Designing a minibinder against a phage tail assembly protein

A phenylalanine on one helix of the target, a phage tail assembly protein, meets side chains from two helices of a 72-residue minibinder. All structures here are models, and every effect on binding is a computed estimate that no experiment has tested.

Target sequence: MKKELMIKSGVTTMKTIDGESFNLTLNFRYLYELRNKNKEQYDKYFAVLENGIQELFDSTTILYTAYSCACLMEEKEIIPYEEFLEKLQPDSGLISKTAMELIRPKKK

Starting binder: SEEIIRRLIRRFRELLEEVEDADPEEAEEIFDELFEIIIELDENGDEDDEEEIQEFYFIYVRIVRRIRRRFR

Modelled complex:
């Protein structure tokens, strides 16, 4: 009954201020799908990868991109970026650390 | 399979060479094919290949950046 080989990409979670959570992934299949559905968001993410993380906004761009990809994987609606930001914990260290870990995934 | 992975990597490298001489429209088509190869490498590779596949993605990011800047 268990599906041991269904998912190759890492999915991580990030708690929201209202006690829920966001699922986050940068799986290449869903990143490609995001580019097709919201090229503007993908291009912002790509620009961050080109230039490196310089500001907190770069980190939240990575997080929203990963959230959007996870929504696509789960067939959920993607909430607007501003609403996403309102739900994030106001902890810039956590935001930056999570974004960095997403773009440099660890071995299983 | 290992043969599929080797063919994908060979094609990836061939495209990296082709893009150096491409015009802007050809380059964008090549970028799309490079991305598709990365998806296929990721889906056909095993879980231990994750770091190697990430390296292909960073190569892709750098080549896209470099080639697009050339056309400015």
């Amino acid at each position: 009954m268990k599906k041991e080989l269904m998912i190759k990409s890492g999915v991580t979670t990030m708690k929201t201020i209202d006690g829920e959570s966001f699922n986050l992934t940068l799986n290449f299949r869903y990143l490609y799908e995001l580019r097709n559905k919201n090229k503007e968001q993908y291009d912002k993410y790509f620009a961050v990868l080109e230039n490196g993380i310089q500001e907190l906004f770069d980190s939240t761009t990575i997080l929203y991109t990963a959230y959007s990809c996870a929504c696509l994987m789960e067939e959920k609606e993607i909430i607007p970026y501003e609403e996403f930001l309102e739900k994030l914990q106001p902890d810039s260290g956590l935001i930056s650390k999570t974004a960095m870990e997403l773009i440099r995934p660890k071995k299983k | 399979s290992e043969e599929i992975i080797r063919r994908l990597i060979r094609r990836f490298r061939e495209l990296l060479e082709e893009v150096e001489d491409a015009d802007p429209e050809e380059a964008e088509e090549i970028f799309d094919e490079l991305f598709e190869i990365i998806i296929e490498l990721d889906e056909n590779g095993d879980e231990d290949d994750e770091e190697e596949i990430q390296e292909f993605y960073f190569i892709y990011v750098r080549i896209v950046r470099r080639i697009r800047r050339r056309f400015r």

That phenylalanine is target Phe28. Binder helix 2 also covers target Arg29, Tyr32 and Arg35, while helix 3 reaches target Phe46, Leu49, Glu50 and Pro105. Below, residues belong to the binder unless marked as the target's. Each trial is compared with the parent sequence, the best design so far, and its mutations are dropped unless they improve on it.

Problem 1. The mutations are lysine in place of Glu50, glutamine in place of Glu51, arginine in place of Tyr57 and alanine in place of Val64. Tyr57 lies against target Phe28 and Leu49, and Val64 against target Phe46. Rate the predicted effect: helps, hurts or neutral?

Solution. It hurts greatly, and no reliable binding pose emerges. A charge amid hydrophobic side chains is a plausible cause, though no mutation is tested alone.

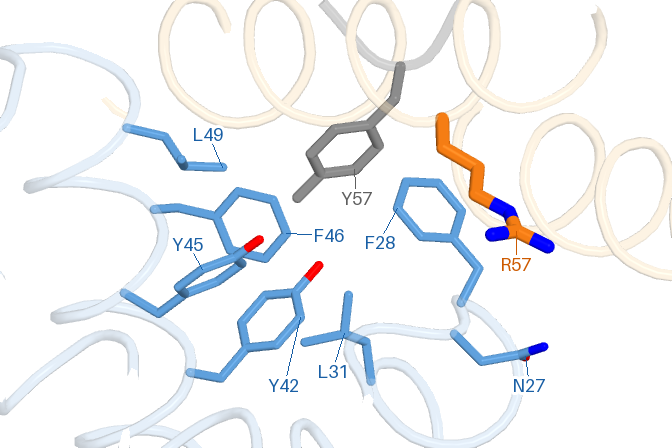
Arginine (orange) in place of Tyr57 (gray), with target residues including Phe28, Tyr42 and Leu49 in blue. Only one of the repeated predictions is pictured each time, with dashes for its possible hydrogen bonds; the text follows the consensus of the predictions, so the two can differ.

Problem 2. Take alanine in place of Glu43, valine in place of Arg65 and leucine in place of Arg69. Glu43 forms a salt bridge with target Arg29, and Arg65 hydrogen-bonds to the backbone of target Glu50. True or false: predicted binding falls below that of the parent sequence.

Solution. True, far below. The binder shifts and both links vanish, as does the hold of Glu36 on target Tyr32. A new bridge from Asp42 to target Arg29 apparently cannot compensate.

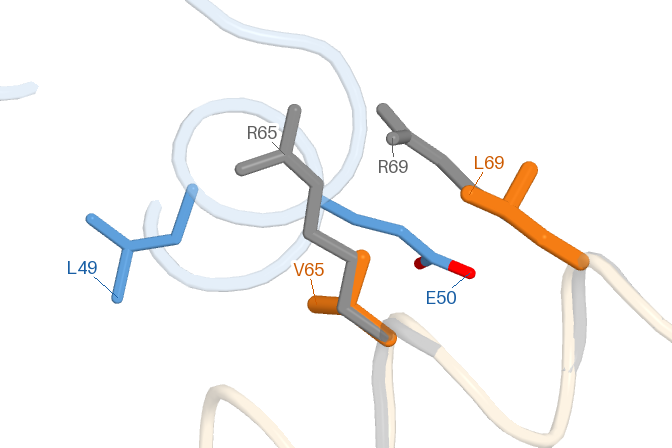
Valine in place of Arg65 and leucine in place of Arg69, with target Leu49 and Glu50 and the old binder overlaid on the new pose.

Problem 3. This trial puts glutamate in place of Asp42, tyrosine in place of Glu47, glutamine in place of Glu51 and leucine in place of Tyr60. Only Asp42 has a firm contact, with target Phe28. Could these tighten the modeled hold?

Solution. No, it is much looser, and the binder's placement is uncertain. The contacts do not reveal why.

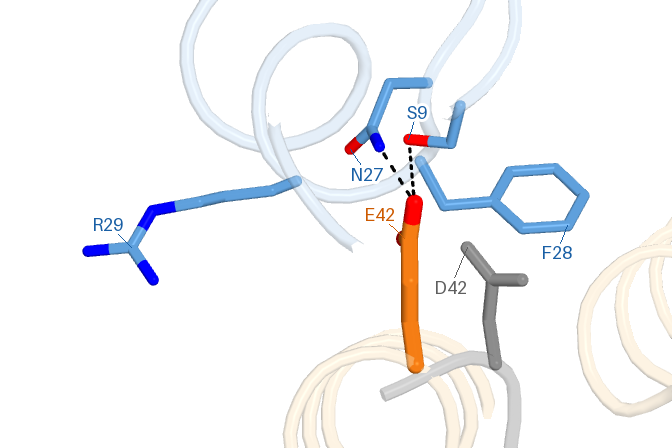
Glutamate in place of Asp42, with target Asn27, Phe28 and Arg29.

Problem 4. Helix 2 receives tyrosine in place of Phe35, isoleucine in place of Glu36 and phenylalanine in place of Ile38. Phe35 nestles among target Phe28, Leu31, Tyr32 and Tyr42; Glu36 hydrogen-bonds to target Tyr32; Ile38 touches target Phe28. Does the variant lose predicted affinity?

Solution. Yes, a great deal, with no dependable pose. The larger side chains may crowd a closely fitted patch.

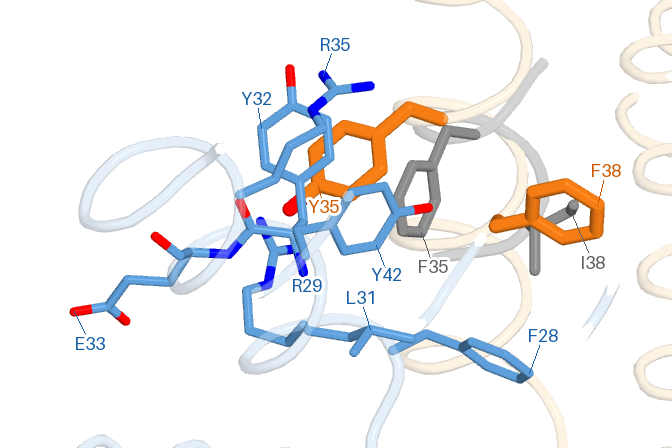
Tyrosine in place of Phe35 and phenylalanine in place of Ile38, overlaid on the earlier pose with target Phe28, Leu31 and Tyr32.

Problem 5. Consider tyrosine in place of Phe35, valine in place of Ile39 and valine in place of Glu51. Phe35 and Ile39 both contact target Phe28 and Tyr32. Is the expected effect helpful, harmful or neutral?

Solution. Very harmful, leaving no convincing complex. Tyrosine at 35 is shared with the previous trial, which suggests, without proving, that its hydroxyl fits poorly there.

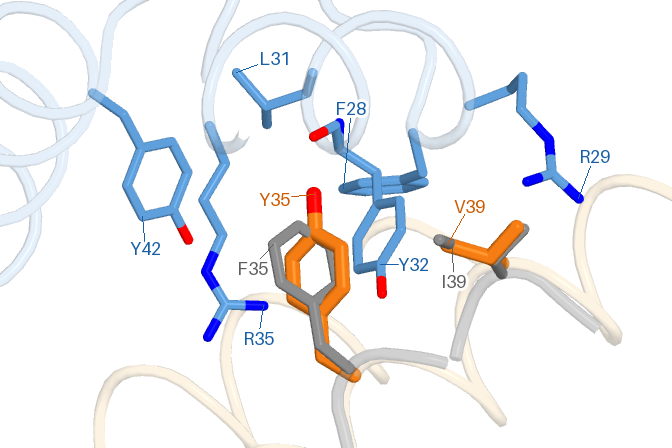
Tyrosine in place of Phe35 and valine in place of Ile39, with target Phe28, Tyr32 and Tyr42.

Problem 6. Next come phenylalanine in place of Glu43, methionine in place of Gly45 and aspartate in place of Glu47. Glu43 pairs with target Arg29, and the loop residue Gly45 grazes target Lys8. True or false: the modeled binder no longer binds as well.

Solution. False; it is predicted to bind about as well. In a shifted pose, Asp47 and Asp42 both bridge to target Arg29, perhaps standing in for Glu43.

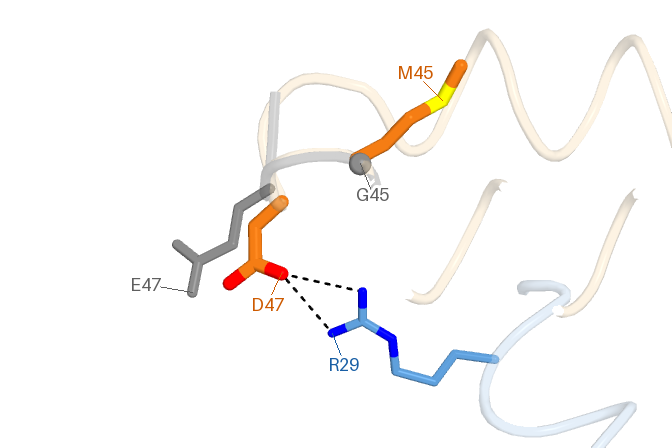
Aspartate in place of Glu47 and methionine in place of Gly45, with target Arg29 and the old binder overlaid on the new pose.

Problem 7. Try lysine in place of Glu43, threonine in place of Phe58 and phenylalanine in place of Tyr60. Glu43 bridges to target Arg29, Phe58 brushes target Ile103, and Tyr60 brushes target Phe46. Could the predicted hold become tighter?

Solution. No, it loosens. The binder shifts and Phe60 settles on target Phe46, but the bridge from position 43 is gone and Phe35 leaves target Leu31 and Tyr42. These losses probably outweigh the gains.

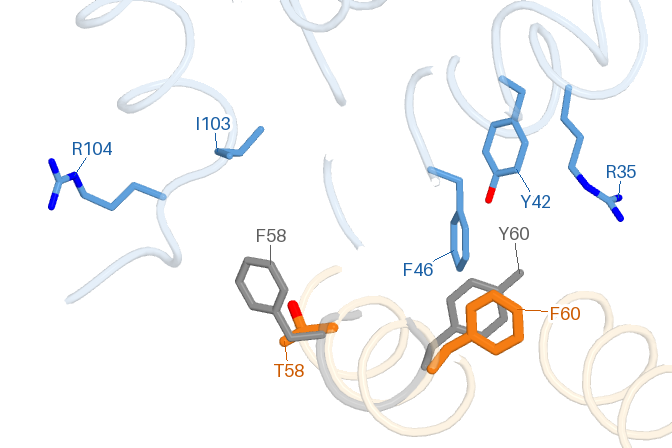
Phenylalanine in place of Tyr60 and threonine in place of Phe58, with target Phe46, Ile103 and Arg104.

Problem 8. This variant has arginine in place of Pro24, valine in place of Ile39, phenylalanine in place of Tyr57 and tryptophan in place of Phe58. Ile39 and Tyr57 touch target Phe28, Tyr57 also hydrogen-bonds to target Tyr42, and the others make little contact. Does it lose computed affinity?

Solution. No, it gains predicted affinity and becomes the parent sequence. Phe57 gives up the hydrogen bond but adds target Leu31, Trp58 reaches target Leu49, and Val39 keeps the isoleucine's partners. Fuller hydrophobic packing is a likely reason, though the credit belongs to the whole set.

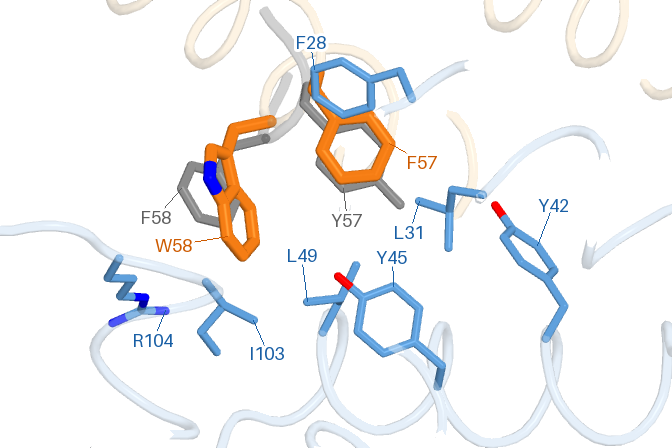
Phenylalanine in place of Tyr57 and tryptophan in place of Phe58, with target Phe28, Leu31 and Leu49.

Problem 9. Helix 3 takes alanine in place of Glu51, valine in place of Ile53 and lysine in place of Arg65. Glu51 has no lasting partner, Ile53 touches target Phe28, and Arg65 rests on target Glu50. Rate the predicted effect: helps, hurts or neutral?

Solution. It helps, and all three mutations are kept. Val53 still meets target Phe28, while Lys65 and Gln54 hydrogen-bond to the target backbone at Glu50 and Lys106, respectively. These bonds may anchor the helix better.

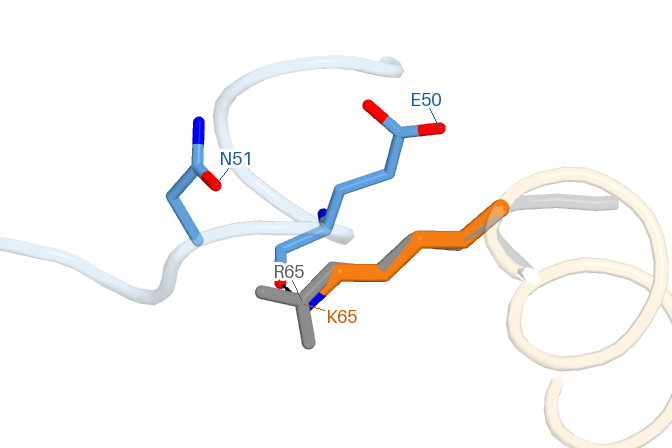
Lysine in place of Arg65, with target Glu50 and Asn51.

Problem 10. Around the end of helix 2 go alanine in place of Asp42, valine in place of Asn44 and tyrosine in place of Asp46. Only Asp42 steadily touches the target, at Phe28. True or false: expected binding weakens.

Solution. True, and greatly. Ala42 still touches target Phe28 and the others gain no partner, so the contacts leave this unexplained.

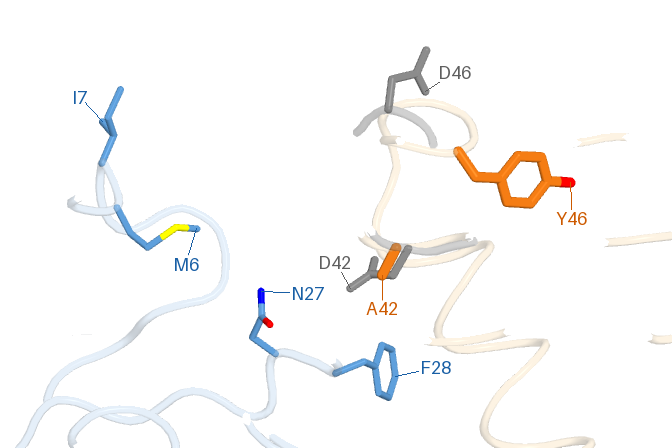
Alanine in place of Asp42 and tyrosine in place of Asp46, with target Ile7, Asn27 and Phe28.

Problem 11. Now take glutamate in place of Arg13 on helix 1, asparagine in place of Asp42 and leucine in place of Phe56. Again only Asp42 has a steady partner, target Phe28. Could this give a tighter modeled hold?

Solution. No, the hold stays similar, and the parent sequence stands. Asn42 adds a hydrogen bond to target Asn27 while Val39 loses target Arg29, so gains and losses may cancel.

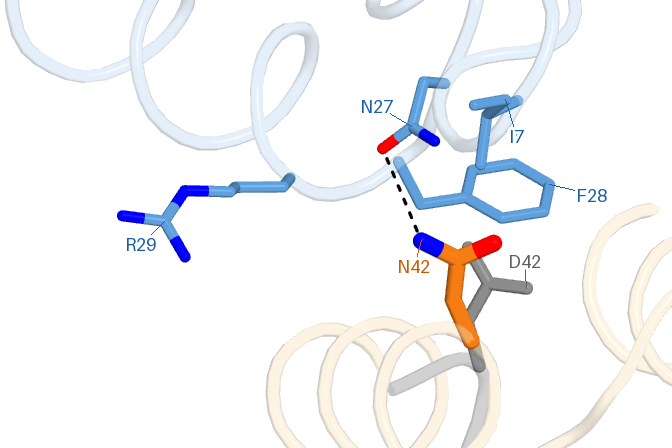
Asparagine in place of Asp42, with target Asn27, Phe28 and Arg29.

Problem 12. The mutations are alanine in place of Gly45, lysine in place of Glu47, leucine in place of Phe57 and isoleucine in place of Lys65. Phe57 sits among target Phe28, Leu31 and Leu49, and Lys65 bonds to the backbone of target Glu50. Is predicted affinity lost?

Solution. Yes, heavily, and the model finds no trustworthy pose. Leucine may fill the aromatic ring's space poorly, and an isoleucine side chain cannot donate a hydrogen bond.

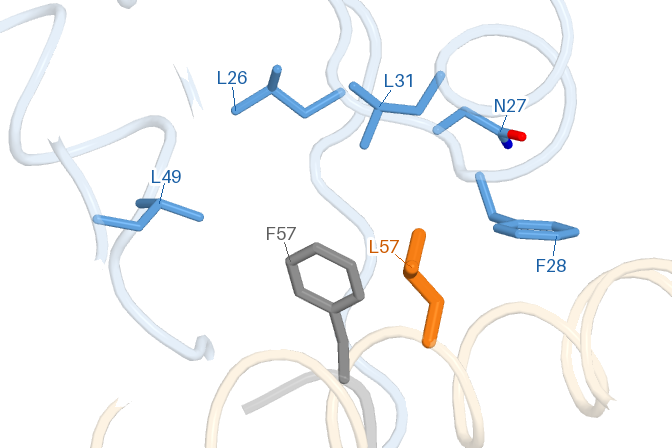
Leucine in place of Phe57, with target Phe28, Leu31 and Leu49.

Problem 13. Consider valine in place of Glu43, glutamate in place of Ala51 and alanine in place of Val64. Glu43 pairs with target Arg29, Ala51 skims target Lys106 and Lys107, and Val64 meets target Phe46. Does this help, hurt or leave computed binding unchanged?

Solution. It hurts badly. Glu51 bonds to the backbone of target Lys108 and Ala64 retains target Phe46, but Val43 and Val39 both lack contact with target Arg29. Leaving that arginine unpaired may cost more than the new contacts return.

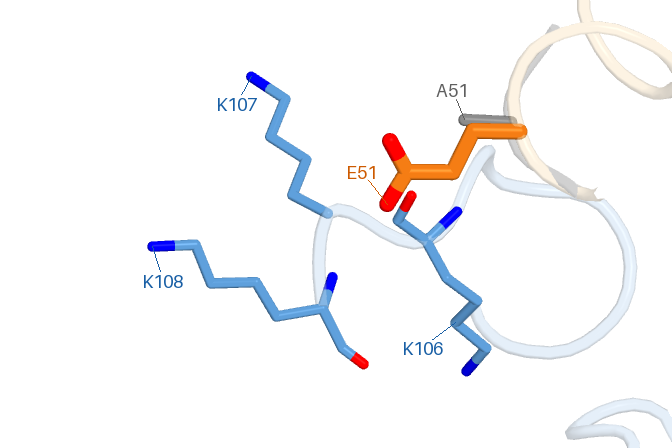
Glutamate in place of Ala51, with target Lys106, Lys107 and Lys108.

Problem 14. This trial puts lysine in place of Asp42, asparagine in place of Glu43, arginine in place of Glu50 and glutamate in place of Lys65. The old residues meet, in order, target Phe28, Arg29, Lys106 (faintly) and Glu50. True or false: the binder is predicted to bind less well.

Solution. True, far less well, with no settled pose. Repulsion is plausible, since positive charges arrive near target Arg29 and Lys106 and a negative one near target Glu50.

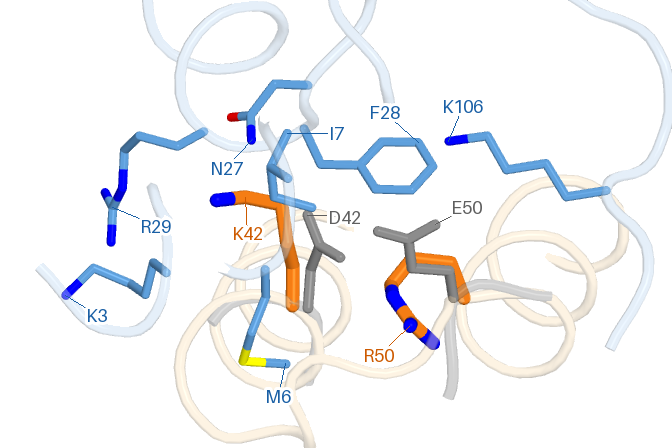
Lysine in place of Asp42 and arginine in place of Glu50, overlaid on the earlier pose with target Phe28, Arg29 and Lys106.

Problem 15. Try tryptophan in place of Asp32, methionine in place of Asp42, valine in place of Gly45 and isoleucine in place of Phe57. Asp32 hydrogen-bonds to target Tyr32 and bridges to target Arg35, while Asp42 and Phe57 touch target Phe28. Could the expected hold tighten?

Solution. No, it is far looser, and no clear binding mode remains. Removing the Asp32 carboxylate and the Phe57 ring could each contribute.

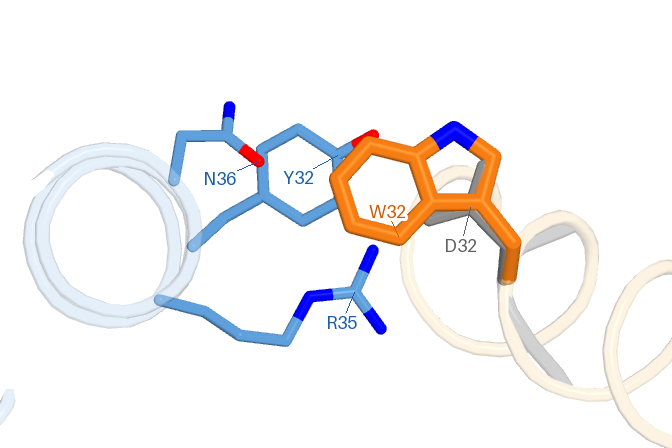
Tryptophan in place of Asp32, overlaid on the earlier pose with target Tyr32, Arg35 and Asn36.

Problem 16. Helix 3 receives glutamate in place of Ala51, tyrosine in place of Phe56, phenylalanine in place of Trp58 and arginine in place of Lys65. Trp58 leans on target Leu49, and Lys65 bonds to the backbone of target Glu50. Does the variant lose modeled affinity?

Solution. Yes. Arg65 preserves the bond, but Phe58 falls short of target Leu49 and Tyr60 loses target Phe46. Thinner hydrophobic packing is the likely cost.

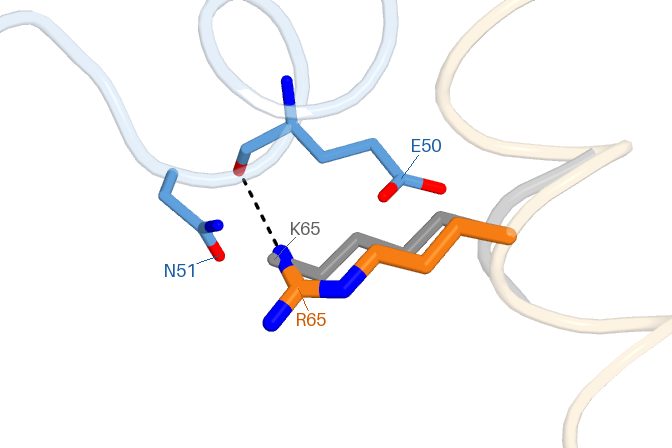
Arginine in place of Lys65, with target Glu50 and Asn51.

Problem 17. Take glutamine in place of Glu43, valine in place of Glu50 and isoleucine in place of Tyr60. Glu43 bridges to target Arg29, Glu50 grazes target Ser9 and Lys106, and Tyr60 lies on target Phe46. Rate the predicted effect: helps, hurts or neutral?

Solution. It hurts severely, and the binder cannot be placed reliably. Removing acids near basic target residues may be responsible, as may losing the ring at 60.

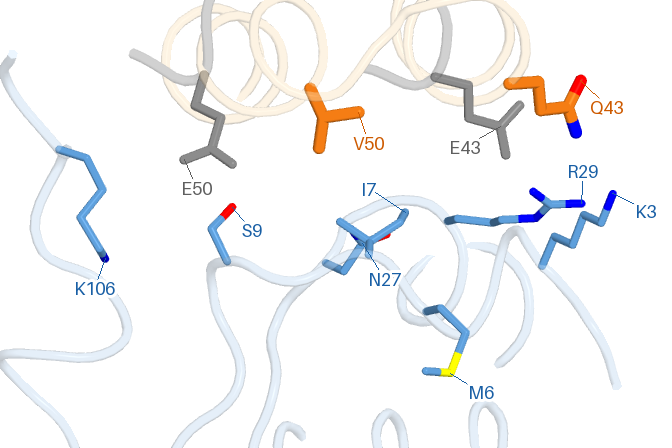
Glutamine in place of Glu43 and valine in place of Glu50, with target Ser9, Arg29 and Lys106.

Problem 18. Helix 2 takes arginine in place of Glu36, asparagine in place of Asp42 and aspartate in place of Glu43. The old residues engage target Tyr32, Phe28 and Arg29, respectively. True or false: computed binding falls below that of the parent sequence.

Solution. False; it is predicted to bind better, and these mutations are kept. Arg36 lies against target Tyr32 without the former hydrogen bond, Asn42 bonds to target Asn27, and both Asp43 and Glu40 bridge to target Arg29. The added charge pairing may explain the gain, though no mutation is isolated.

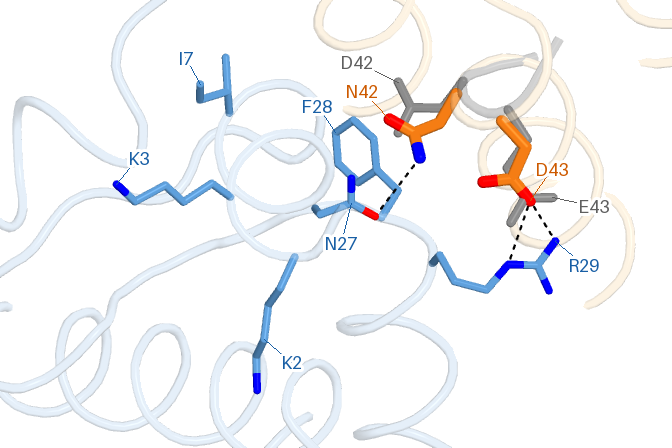
Asparagine in place of Asp42 and aspartate in place of Glu43, with target Asn27, Phe28 and Arg29.

Problem 19. Consider valine in place of Arg36, glutamate in place of Ile38 and isoleucine in place of Val61. Arg36 touches target Tyr32, Ile38 target Phe28, and Val61 target Phe46 and Leu49. Could these tighten the predicted hold?

Solution. No, it is much looser, with no credible pose. A carboxylate against the nonpolar ring of target Phe28 is a likely problem, although the other mutations may contribute.

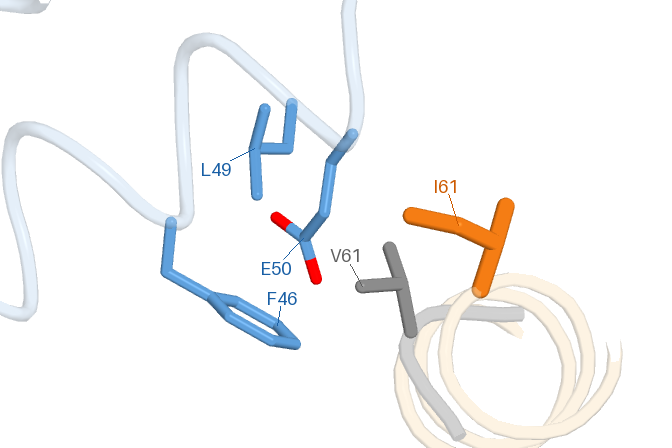
Isoleucine in place of Val61, overlaid on the earlier pose with target Phe46, Leu49 and Glu50.

The best design combines the mutations of trials 8, 9 and 18, and is predicted to bind far better than the starting binder, in a confidently modeled pose.

Final binder: SEEIIRRLIRRFRELLEEVEDADREEAEEIFDELFRIIVELNDNGDEDDEAEVQEFFWIYVRIVKRIRRRFR

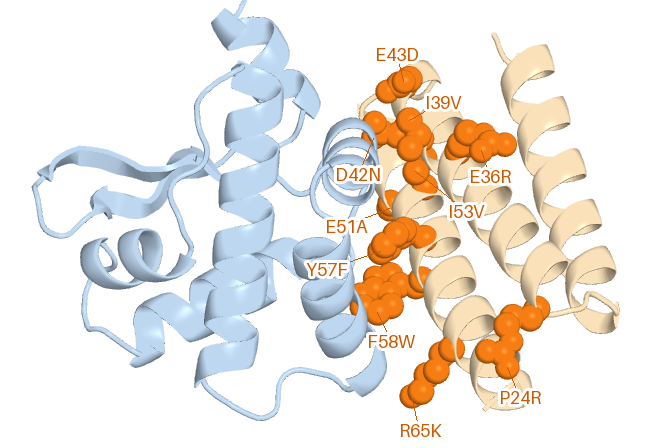
The final complex, with the target pale blue, the binder pale orange and side chains that differ from the start as orange spheres.

Against this target, the predictions favor a hydrophobic center. Ile38, Val39, Val53 and Phe57 surround target Phe28, and Phe35 fits against target Leu31, Tyr32 and Tyr42. The aromatic Trp58 and Tyr60 and the compact Val61 and Val64 cover the patch formed by target Phe46 and Leu49.

Around that center, they favor matched polar groups: an acid at 32 for target Arg35, acids at 40 and 43 for target Arg29, and side chains that hydrogen-bond to the target backbone, such as Gln54 and Lys65. Position 42 suits asparagine or aspartate.

They disfavor variants that put charge at 38 or 57, tyrosine at 35 or an aliphatic residue at 57, or that leave target Arg29 without an acidic partner. Because the mutations all come in groups, each of these preferences remains an inference.